User: The target is EvgA, a two-component response regulator from Enterobacteriaceae: MSVLLQGEGRCFIAKGIIYERNNYDDILLLSHDQQNYDSLSKQEISVMRYILDGKDNNDIAEKMFISNKTVSTYKSRLMEKLECKSLMDLYTFAQRNKIG
The starting antibody Fv is: VH: EVQLVESGAEVKKPGASVKVSCKASGYIFLSSRIHWVRQAPGQRLEWMGWISPYKNVEKYSQKFQDRVTITRDTSASTAYMELSSLRSEDTAIYYCARAARPVLGQRGGGGHVILDYWGQGTLVTVSS VL: QSALTQPASVSGSPGQSITISCTGTSSDIGGYDYVSWFQQHPGKAPKLMLYDVSKRPSGVSSRFSGSKSGNTASLTISGLQAEDEADYYCSSNEYTRRAVFGGGTKLTVL

Predicted starting complex, target first:
Amino acid sequence: MSVLLQGEGRCFIAKGIIYERNNYDDILLLSHDQQNYDSLSKQEISVMRYILDGKDNNDIAEKMFISNKTVSTYKSRLMEKLECKSLMDLYTFAQRNKIG
Amino acid sequence: EVQLVESGAEVKKPGASVKVSCKASGYIFLSSRIHWVRQAPGQRLEWMGWISPYKNVEKYSQKFQDRVTITRDTSASTAYMELSSLRSEDTAIYYCARAARPVLGQRGGGGHVILDYWGQGTLVTVSS
Amino acid sequence: QSALTQPASVSGSPGQSITISCTGTSSDIGGYDYVSWFQQHPGKAPKLMLYDVSKRPSGVSSRFSGSKSGNTASLTISGLQAEDEADYYCSSNEYTRRAVFGGGTKLTVL
């Protein structure tokens, strides 16, 4: 199925992914992402950023002065809150929301 | 106006399954999570799980995770809860409820569970 | 799954004020302001009366107010009326969007 682009204010043509939907779907997606991001604690945000930087659990535990078990807990919580089922989902979430 | 309309009452035998529907109207179905909550006679409200309709991601209570499946049909603006391997203690009223959208851009705001609109409830009776 | 503690029943006369307590832990009520209160009349679905401890949805009377101290949240109903006779449930959620409910309080008027 294809969707014609209409007007400049209704197009999300070059944000990385091919858009075959109207402006409404993109606004809804970003709104959901912002809601999920807003639910993260400071610790969960820190863990997420370290994961995105390629750190493993041992590295994160050392950087944050916490146990590997606590790192695993924060990872589980942030993945649930962001509605991410995999690490790939997390990278896609970060790329879409320009989290680096 | 927001409405959640559930399917009609069900009578089931032990070991069967039940699937309750929850049709949403008056808001953008994809925009809000739907929670399922049950209430056995004389008992407290008991959370079963939720679904994020846009992401098609669900989370279940540990108590129910082996027997509950929550799904949705976006074209029908409808969420479903299926409970399998029914027992007599599963006799209850099953509610769907919408989670309100929080104010965006505020840390901690997205973690609230605010169940602002509820379905009328579906009585499921499990008897032999 | 945790549970929140409420008194089984409370009673009051028309025009009085009553308070219903809801006690949790530092992991839910004590740690977060995610407290909601629901009114449920017999045979009806729960109705949201308060959220975020003390906020009222549109259309809910200002006679309903809420507060929190430590691990205990409170619902106060002033100017008690016959129609306030119902079951009242508190709820909160833990570190994620997993809801936890109190056992409910039956309010009897008169």
């Amino acid at each position: 199925m294809s969707v014609l682009l209409q007007g400049e204010g209704r197009c999300f043509i070059a944000k990385g992914i091919i858009y075959e939907r109207n402006n409404y779907d993109d606004i809804l997606l970003l709104s959901h992402d912002q809601q999920n991001y807003d639910s993260l604690s400071k610790q969960e945000i820190s863990v997420m950023r370290y994961i995105l930087d390629g750190k493993d659990n041992n590295d994160i535990a050392e950087k944050m002065f916490i146990s590997n078990k606590t790192v695993s807990t924060y990872k589980s919580r942030l993945m649930e809150k962001l509605e991410c089922k995999s690490l790939m989902d997390l990278y896609t979430f970060a790329q879409r929301n320009k989290i680096g | 106006e927001v409405q959640l309309v559930e399917s009609g009452a069900e009578v089931k035998k032990p070991g069967a399954s039940v699937k309750v529907s929850c049709k949403a109207s008056g808001y953008i179905f994809l925009s809000s999570r739907i929670h399922w909550v049950r209430q056995a006679p004389g008992q407290r409200l008991e959370w079963m799980g939720w679904i994020s309709p846009y992401k098609n991601v669900e989370k279940y209570s540990q108590k129910f995770q082996d027997r509950v499946t929550i799904t949705r049909d976006t074209s029908a603006s409808t969420a479903y809860m299926e409970l399998s391997s029914l027992r007599s203690e599963d006799t209850a009223i099953y509610y769907c409820a919408r989670a309100a959208r929080p104010v965006l851009g505020q840390r901690g705001g997205g973690g609230h569970v605010i169940l602002d609109y509820w379905g009328q409830g579906t009585l499921v009776t499990v008897s032999s | 799954q945790s549970a929140l503690t409420q008194p089984a029943s409370v009673s009051g006369s028309p025009g009085q004020s009553i308070t219903i307590s809801c006690t949790g832990t530092s992991s839910d009520i004590g740690g977060y302001d995610y407290v909601s209160w629901f009114q449920q009349h017999p045979g009806k679905a729960p109705k949201l009366m308060l959220y975020d401890v003390s906020k009222r949805p549109s259309g809910v009377s200002s006679r309903f107010s809420g507060s929190k101290s430590g691990n205990t949240a409170s619902l106060t109903i002033s100017g008690l009326q016959a129609e306030d006779e119902a079951d009242y449930y508190c709820s909160s959620n833990e570190y994620t969007r997993r809801a936890v409910f109190g056992g409910g309080t039956k309010l009897t008027v008169l």
Where does it sit?

Model: It covers a mostly helical surface, mainly target Y24 to S39 and R77 to K85. Heavy and light chain residues carry H: and L:, numbered sequentially along each chain, while target residues have no prefix. All structures and outcomes here are computed, not measured.

User: The first round is L:T96Y. This threonine hydrogen-bonds to E80 and rests against E80 and K81. What happens?

Model: The variant ranks lower than the start, with no reliable placement on the target. The ring may be too bulky here.

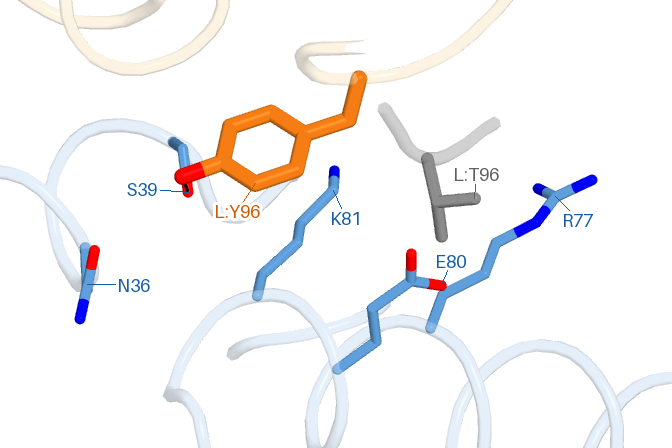
L:T96Y near E80 and K81, with the old side chain gray, the new one orange and target residues blue. Here and below, any dashes link polar atoms that lie close in one sampled model; the text goes by what most predictions agree on, which may be fewer bonds.

User: What about H:I28V, where isoleucine lies against Y24?

Model: The ranking is about level, so isoleucine stays. Valine only grazes Y24, while H:Y54 gains a hydrogen bond to the D25 backbone, possibly offsetting the loss.

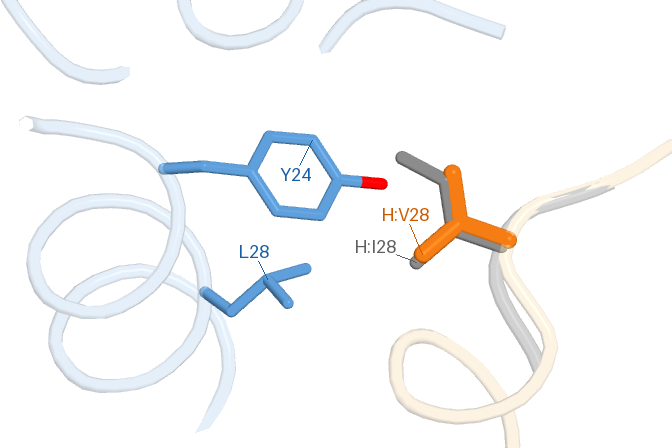
H:I28V near Y24 and L28, with the old binder overlaid on the new pose.

User: H:R33 hydrogen-bonds to Q35 and N36 and forms a salt bridge with E83. How does H:R33H fare?

Model: It ranks lower, and its pose is uncertain. Histidine is shorter and mostly neutral, so it probably cannot maintain that network.

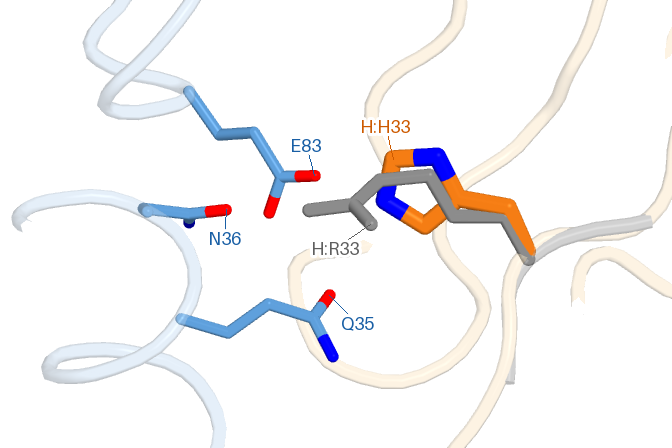
H:R33H overlaid on the earlier pose, near Q35, N36 and E83.

User: And H:P102T, replacing a proline that rests on Q35?

Model: This ranks lower, with no dependable pose. Proline's rigidity may help shape CDR-H3.

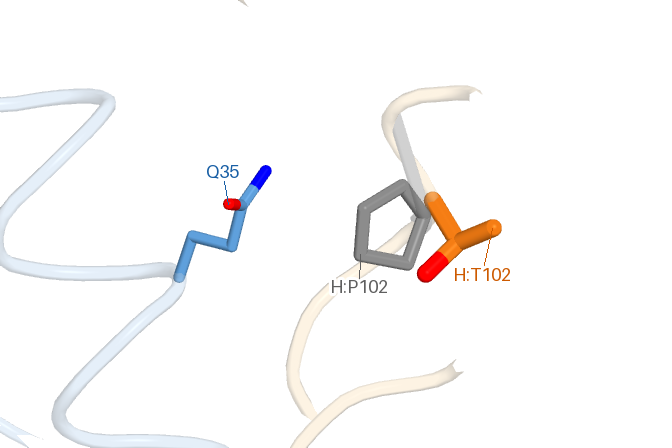
H:P102T overlaid on the earlier pose, beside Q35.

User: H:K55 forms a salt bridge with D33 and touches E83, close to the similarly charged R96. What does H:K55Y do?

Model: It ranks higher and becomes the best design so far. Tyrosine lies against H32, E83 and R96 and hydrogen-bonds to D33 and R96. A neutral ring with a hydroxyl likely suits this mixed-charge patch, engaging both acid and base without repulsion.

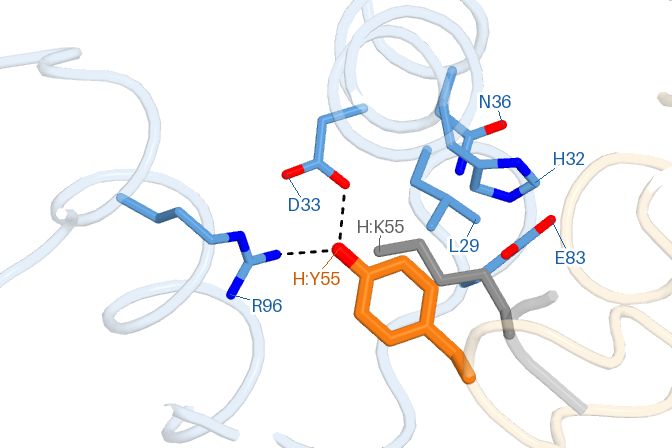
H:K55Y among H32, D33, E83 and R96.

User: Building on that, what about H:G111D, where glycine brushes S39?

Model: The ranking hardly moves, and glycine stays. Aspartate settles against S39 and L:R97 gains a salt bridge with E83, but L:Y95 loses its backbone hydrogen bond to K81. Gains and losses seem to cancel.

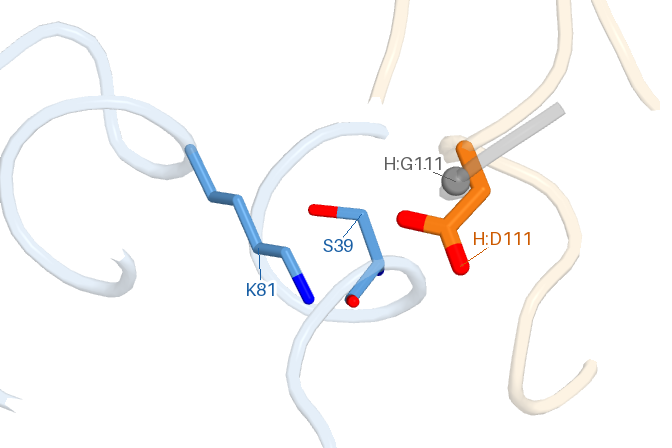
H:G111D near S39 and K81.

User: H:S52 hydrogen-bonds to H32 and E83. How does H:S52M compare?

Model: It ranks far lower and cannot be placed with confidence. Methionine lacks the hydroxyl and probably crowds a tight polar spot.

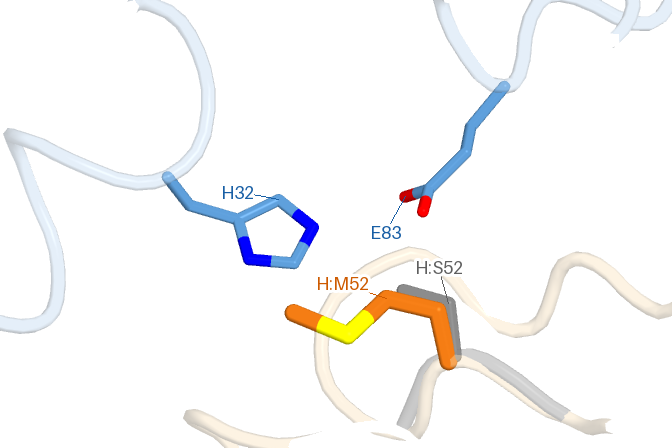
H:S52M overlaid on the earlier pose, near H32 and E83.

User: H:V57 sits against E83 and K85. What comes of H:V57E?

Model: The design ranks much lower, without a trustworthy pose. Repulsion from E83 plausibly outweighs any attraction to K85.

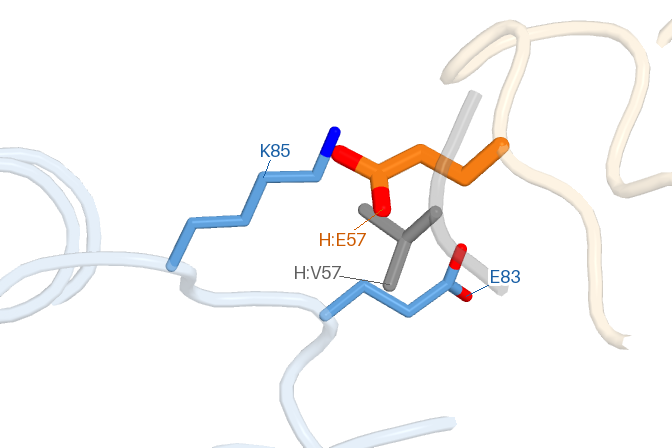
H:V57E beside E83 and K85.

User: At this stage H:R33 bonds to N36 and pairs with E83. What about H:R33L?

Model: Leucine ranks far lower, leaving the pose unresolved. Like histidine, it lacks arginine's reach and steady positive charge, which suggests those properties matter beside E83.

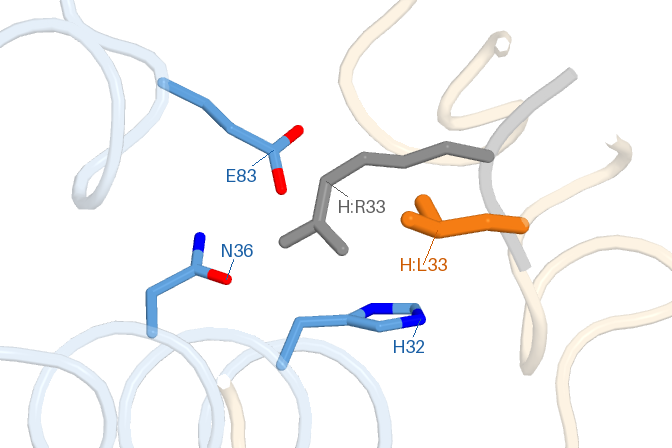
H:R33L near H32, N36 and E83.

User: H:S32 has no stable contact with the target. Does H:S32H change anything?

Model: It ranks higher and is carried forward. Histidine makes no lasting contact either, though H:S52 now presses against E83. The effect may be indirect, through the shape of CDR-H1.

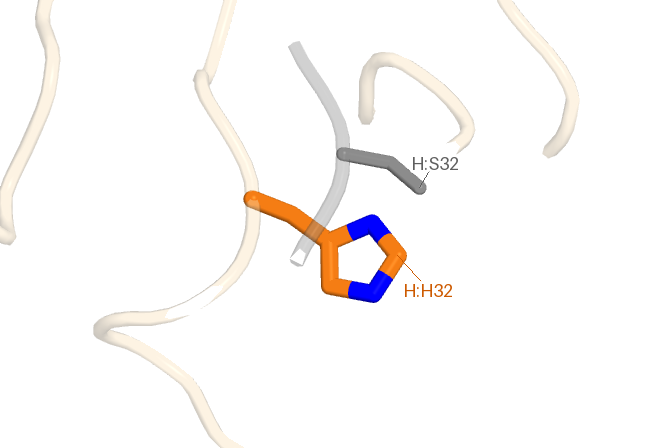
H:S32H, with no target residue close enough to draw.

User: H:E58 also lacks a steady partner here. And H:E58G?

Model: That ranks far lower. Glycine stays clear of the target. H:R107 gains bonds to the D38 and L40 backbone, but H:S52 loses its packing against E83, as does H:R101 against Q35. Glycine may loosen CDR-H2.

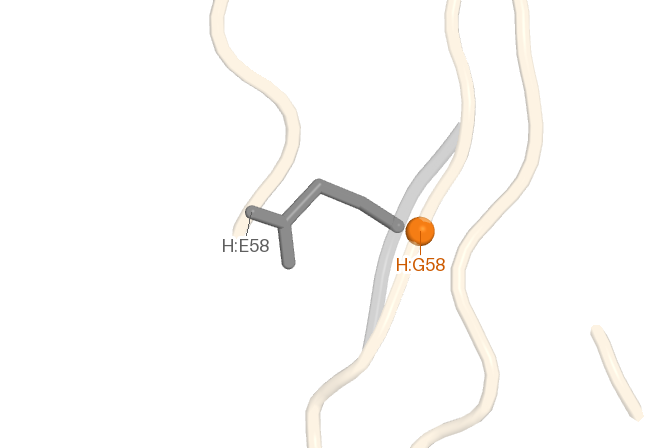
H:E58G, with the old binder overlaid on the new pose.

User: How about L:E94P, at a position with no consistent target contact?

Model: Proline ranks higher and joins the best design so far, without engaging the target itself. H:W50 meets E80, H:R101 bonds to Q35 and H:R107 to the D38 backbone, while L:T96 lets go of R77 and E80. Stiffening CDR-L3 or removing a negative charge could be responsible.

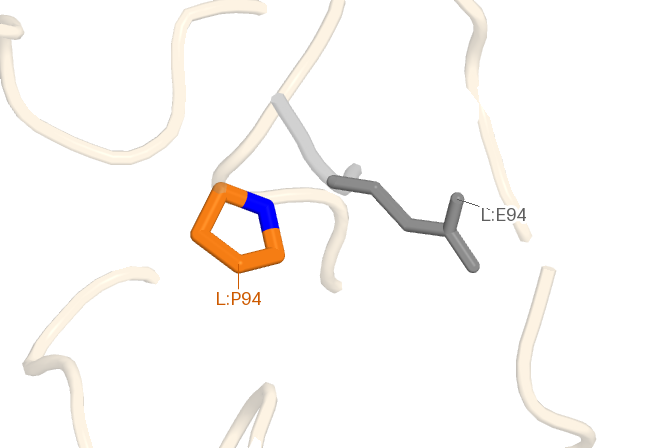
L:E94P, with the old binder overlaid on the new pose.

User: H:R107 now hydrogen-bonds to the backbone of Y37, D38 and L40, lies along D38, S41 and I45, and forms a salt bridge with D38. What follows from H:R107Y?

Model: The variant ranks far lower. Tyrosine holds no steady contact, the pose shifts, and H:I28 and H:L104 lose packing. Arginine's charged tip, with its several hydrogen-bond donors, probably anchors the loop as a single hydroxyl cannot.

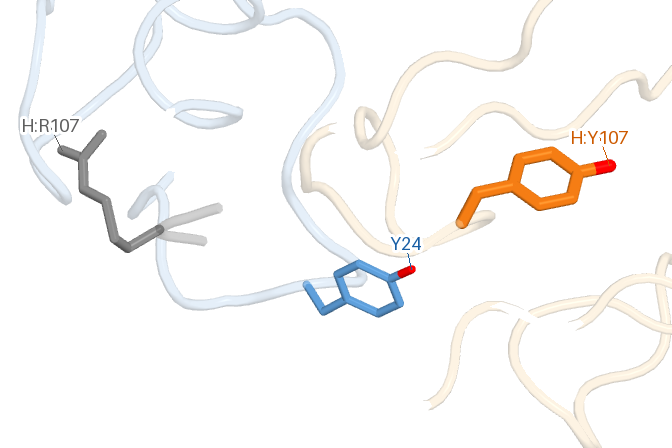
H:R107Y with Y24 drawn and the old binder overlaid on the new pose.

User: What about H:V113A, where valine has no regular target partner?

Model: It ranks higher, so alanine is kept. It too stays off the target, but H:R101 now leans on H32, the H:P102 backbone bonds to Q35, and H:H112 bonds to N36, while H:I28 leaves L29. A smaller side chain may let CDR-H3 settle more closely.

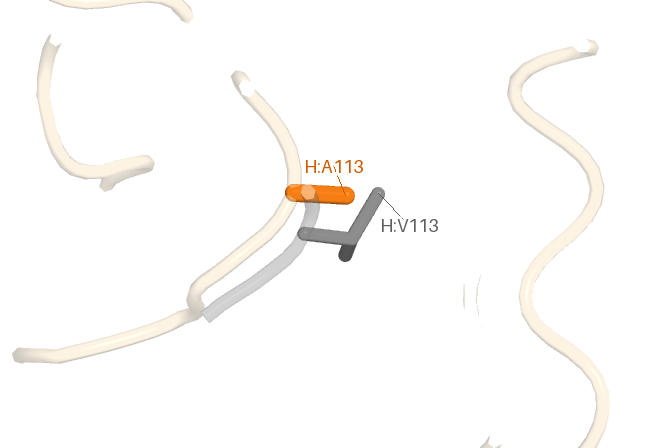
H:V113A, with no target residue close enough to draw.

User: H:G110 makes no sustained contact. How does H:G110W do?

Model: Tryptophan ranks much lower. It only skims S39 and K81, while H:I28, H:L30 and H:R101 lose contact with D25, L29 and L28, respectively. Its bulk may distort the glycine-rich loop.

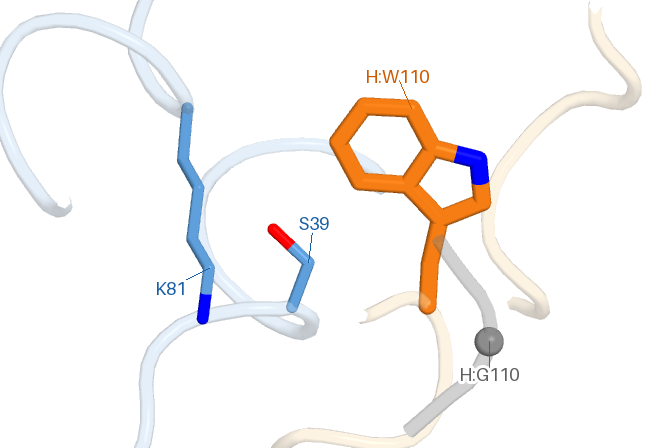
H:G110W near S39 and K81, with the old binder overlaid on the new pose.

User: H:W50 is only lightly in touch with E80. What does H:W50S give?

Model: A design that ranks far lower. Serine has no steady contact and the pose moves. H:Y54 and H:Y55 find new contacts, but H:R33 loses its bond to the E80 backbone, and H:I28 and H:L30 lose packing. The large ring probably supports the surrounding loops.

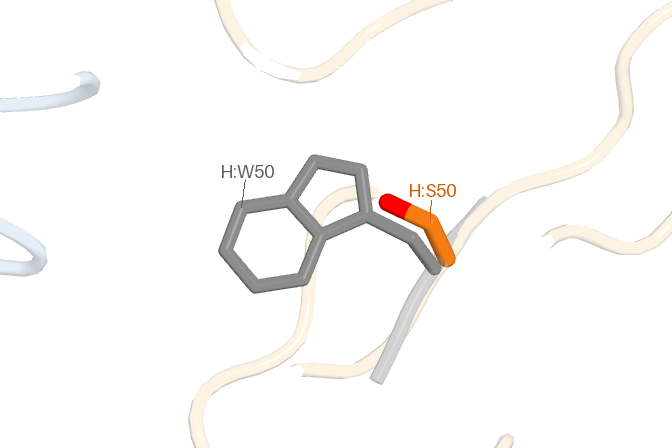
H:W50S, with the old binder overlaid on the new pose.

User: And H:G109L, where glycine grazes D38 and S39?

Model: This ranks far lower. Leucine touches the same residues just as faintly. L:R97 gains hydrogen bonds, but H:R33 loses its bond to the E80 backbone and its packing against E83, and H:Y55 no longer rests on R96. The loop may need a backbone shape that glycine adopts more easily.

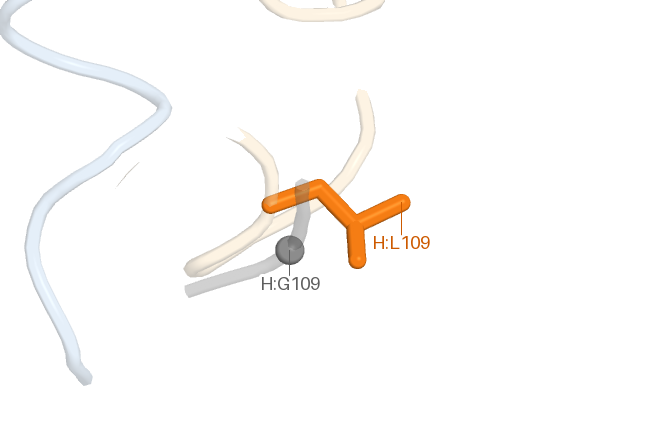
H:G109L, with no target residue close enough to draw.

User: Which design is best overall?

Model: The one combining H:K55Y, H:S32H, L:E94P and H:V113A. It ranks far higher than the start, and its predicted interface is confident: VH: EVQLVESGAEVKKPGASVKVSCKASGYIFLSHRIHWVRQAPGQRLEWMGWISPYYNVEKYSQKFQDRVTITRDTSASTAYMELSSLRSEDTAIYYCARAARPVLGQRGGGGHAILDYWGQGTLVTVSS VL: QSALTQPASVSGSPGQSITISCTGTSSDIGGYDYVSWFQQHPGKAPKLMLYDVSKRPSGVSSRFSGSKSGNTASLTISGLQAEDEADYYCSSNPYTRRAVFGGGTKLTVL

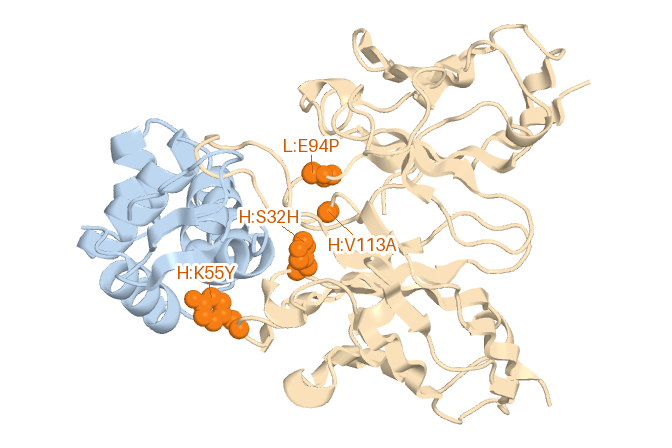
The final complex, with the target pale blue, the binder pale orange and side chains that differ from the start as orange spheres.

User: So what does this target want from a binder?

Model: The predictions favor arginines facing its acidic residues: H:R33 at E83, and H:R107 at D38 and the nearby backbone. Around E83 they also favor a small hydroxyl at H:52, an uncharged valine at H:57, and tyrosine at H:55, bridging D33 and R96. In the final model, H:R101, H:P102 and H:L104 gather around Q35, H:Y54 covers L29 and H32, L:R97 pairs with E80, and H:E58 pairs with K85.

Residues with little or no contact matter too, probably by shaping the loops. The favored ones are histidine at H:32, tryptophan at H:50, alanine at H:113, proline at L:94, and glycine at H:109 and H:110.

The predictions argue against replacing H:R33, H:R107 or H:P102, placing an acid beside E83, putting glycine at H:58, or adding bulk at H:52, H:109, H:110 or L:96.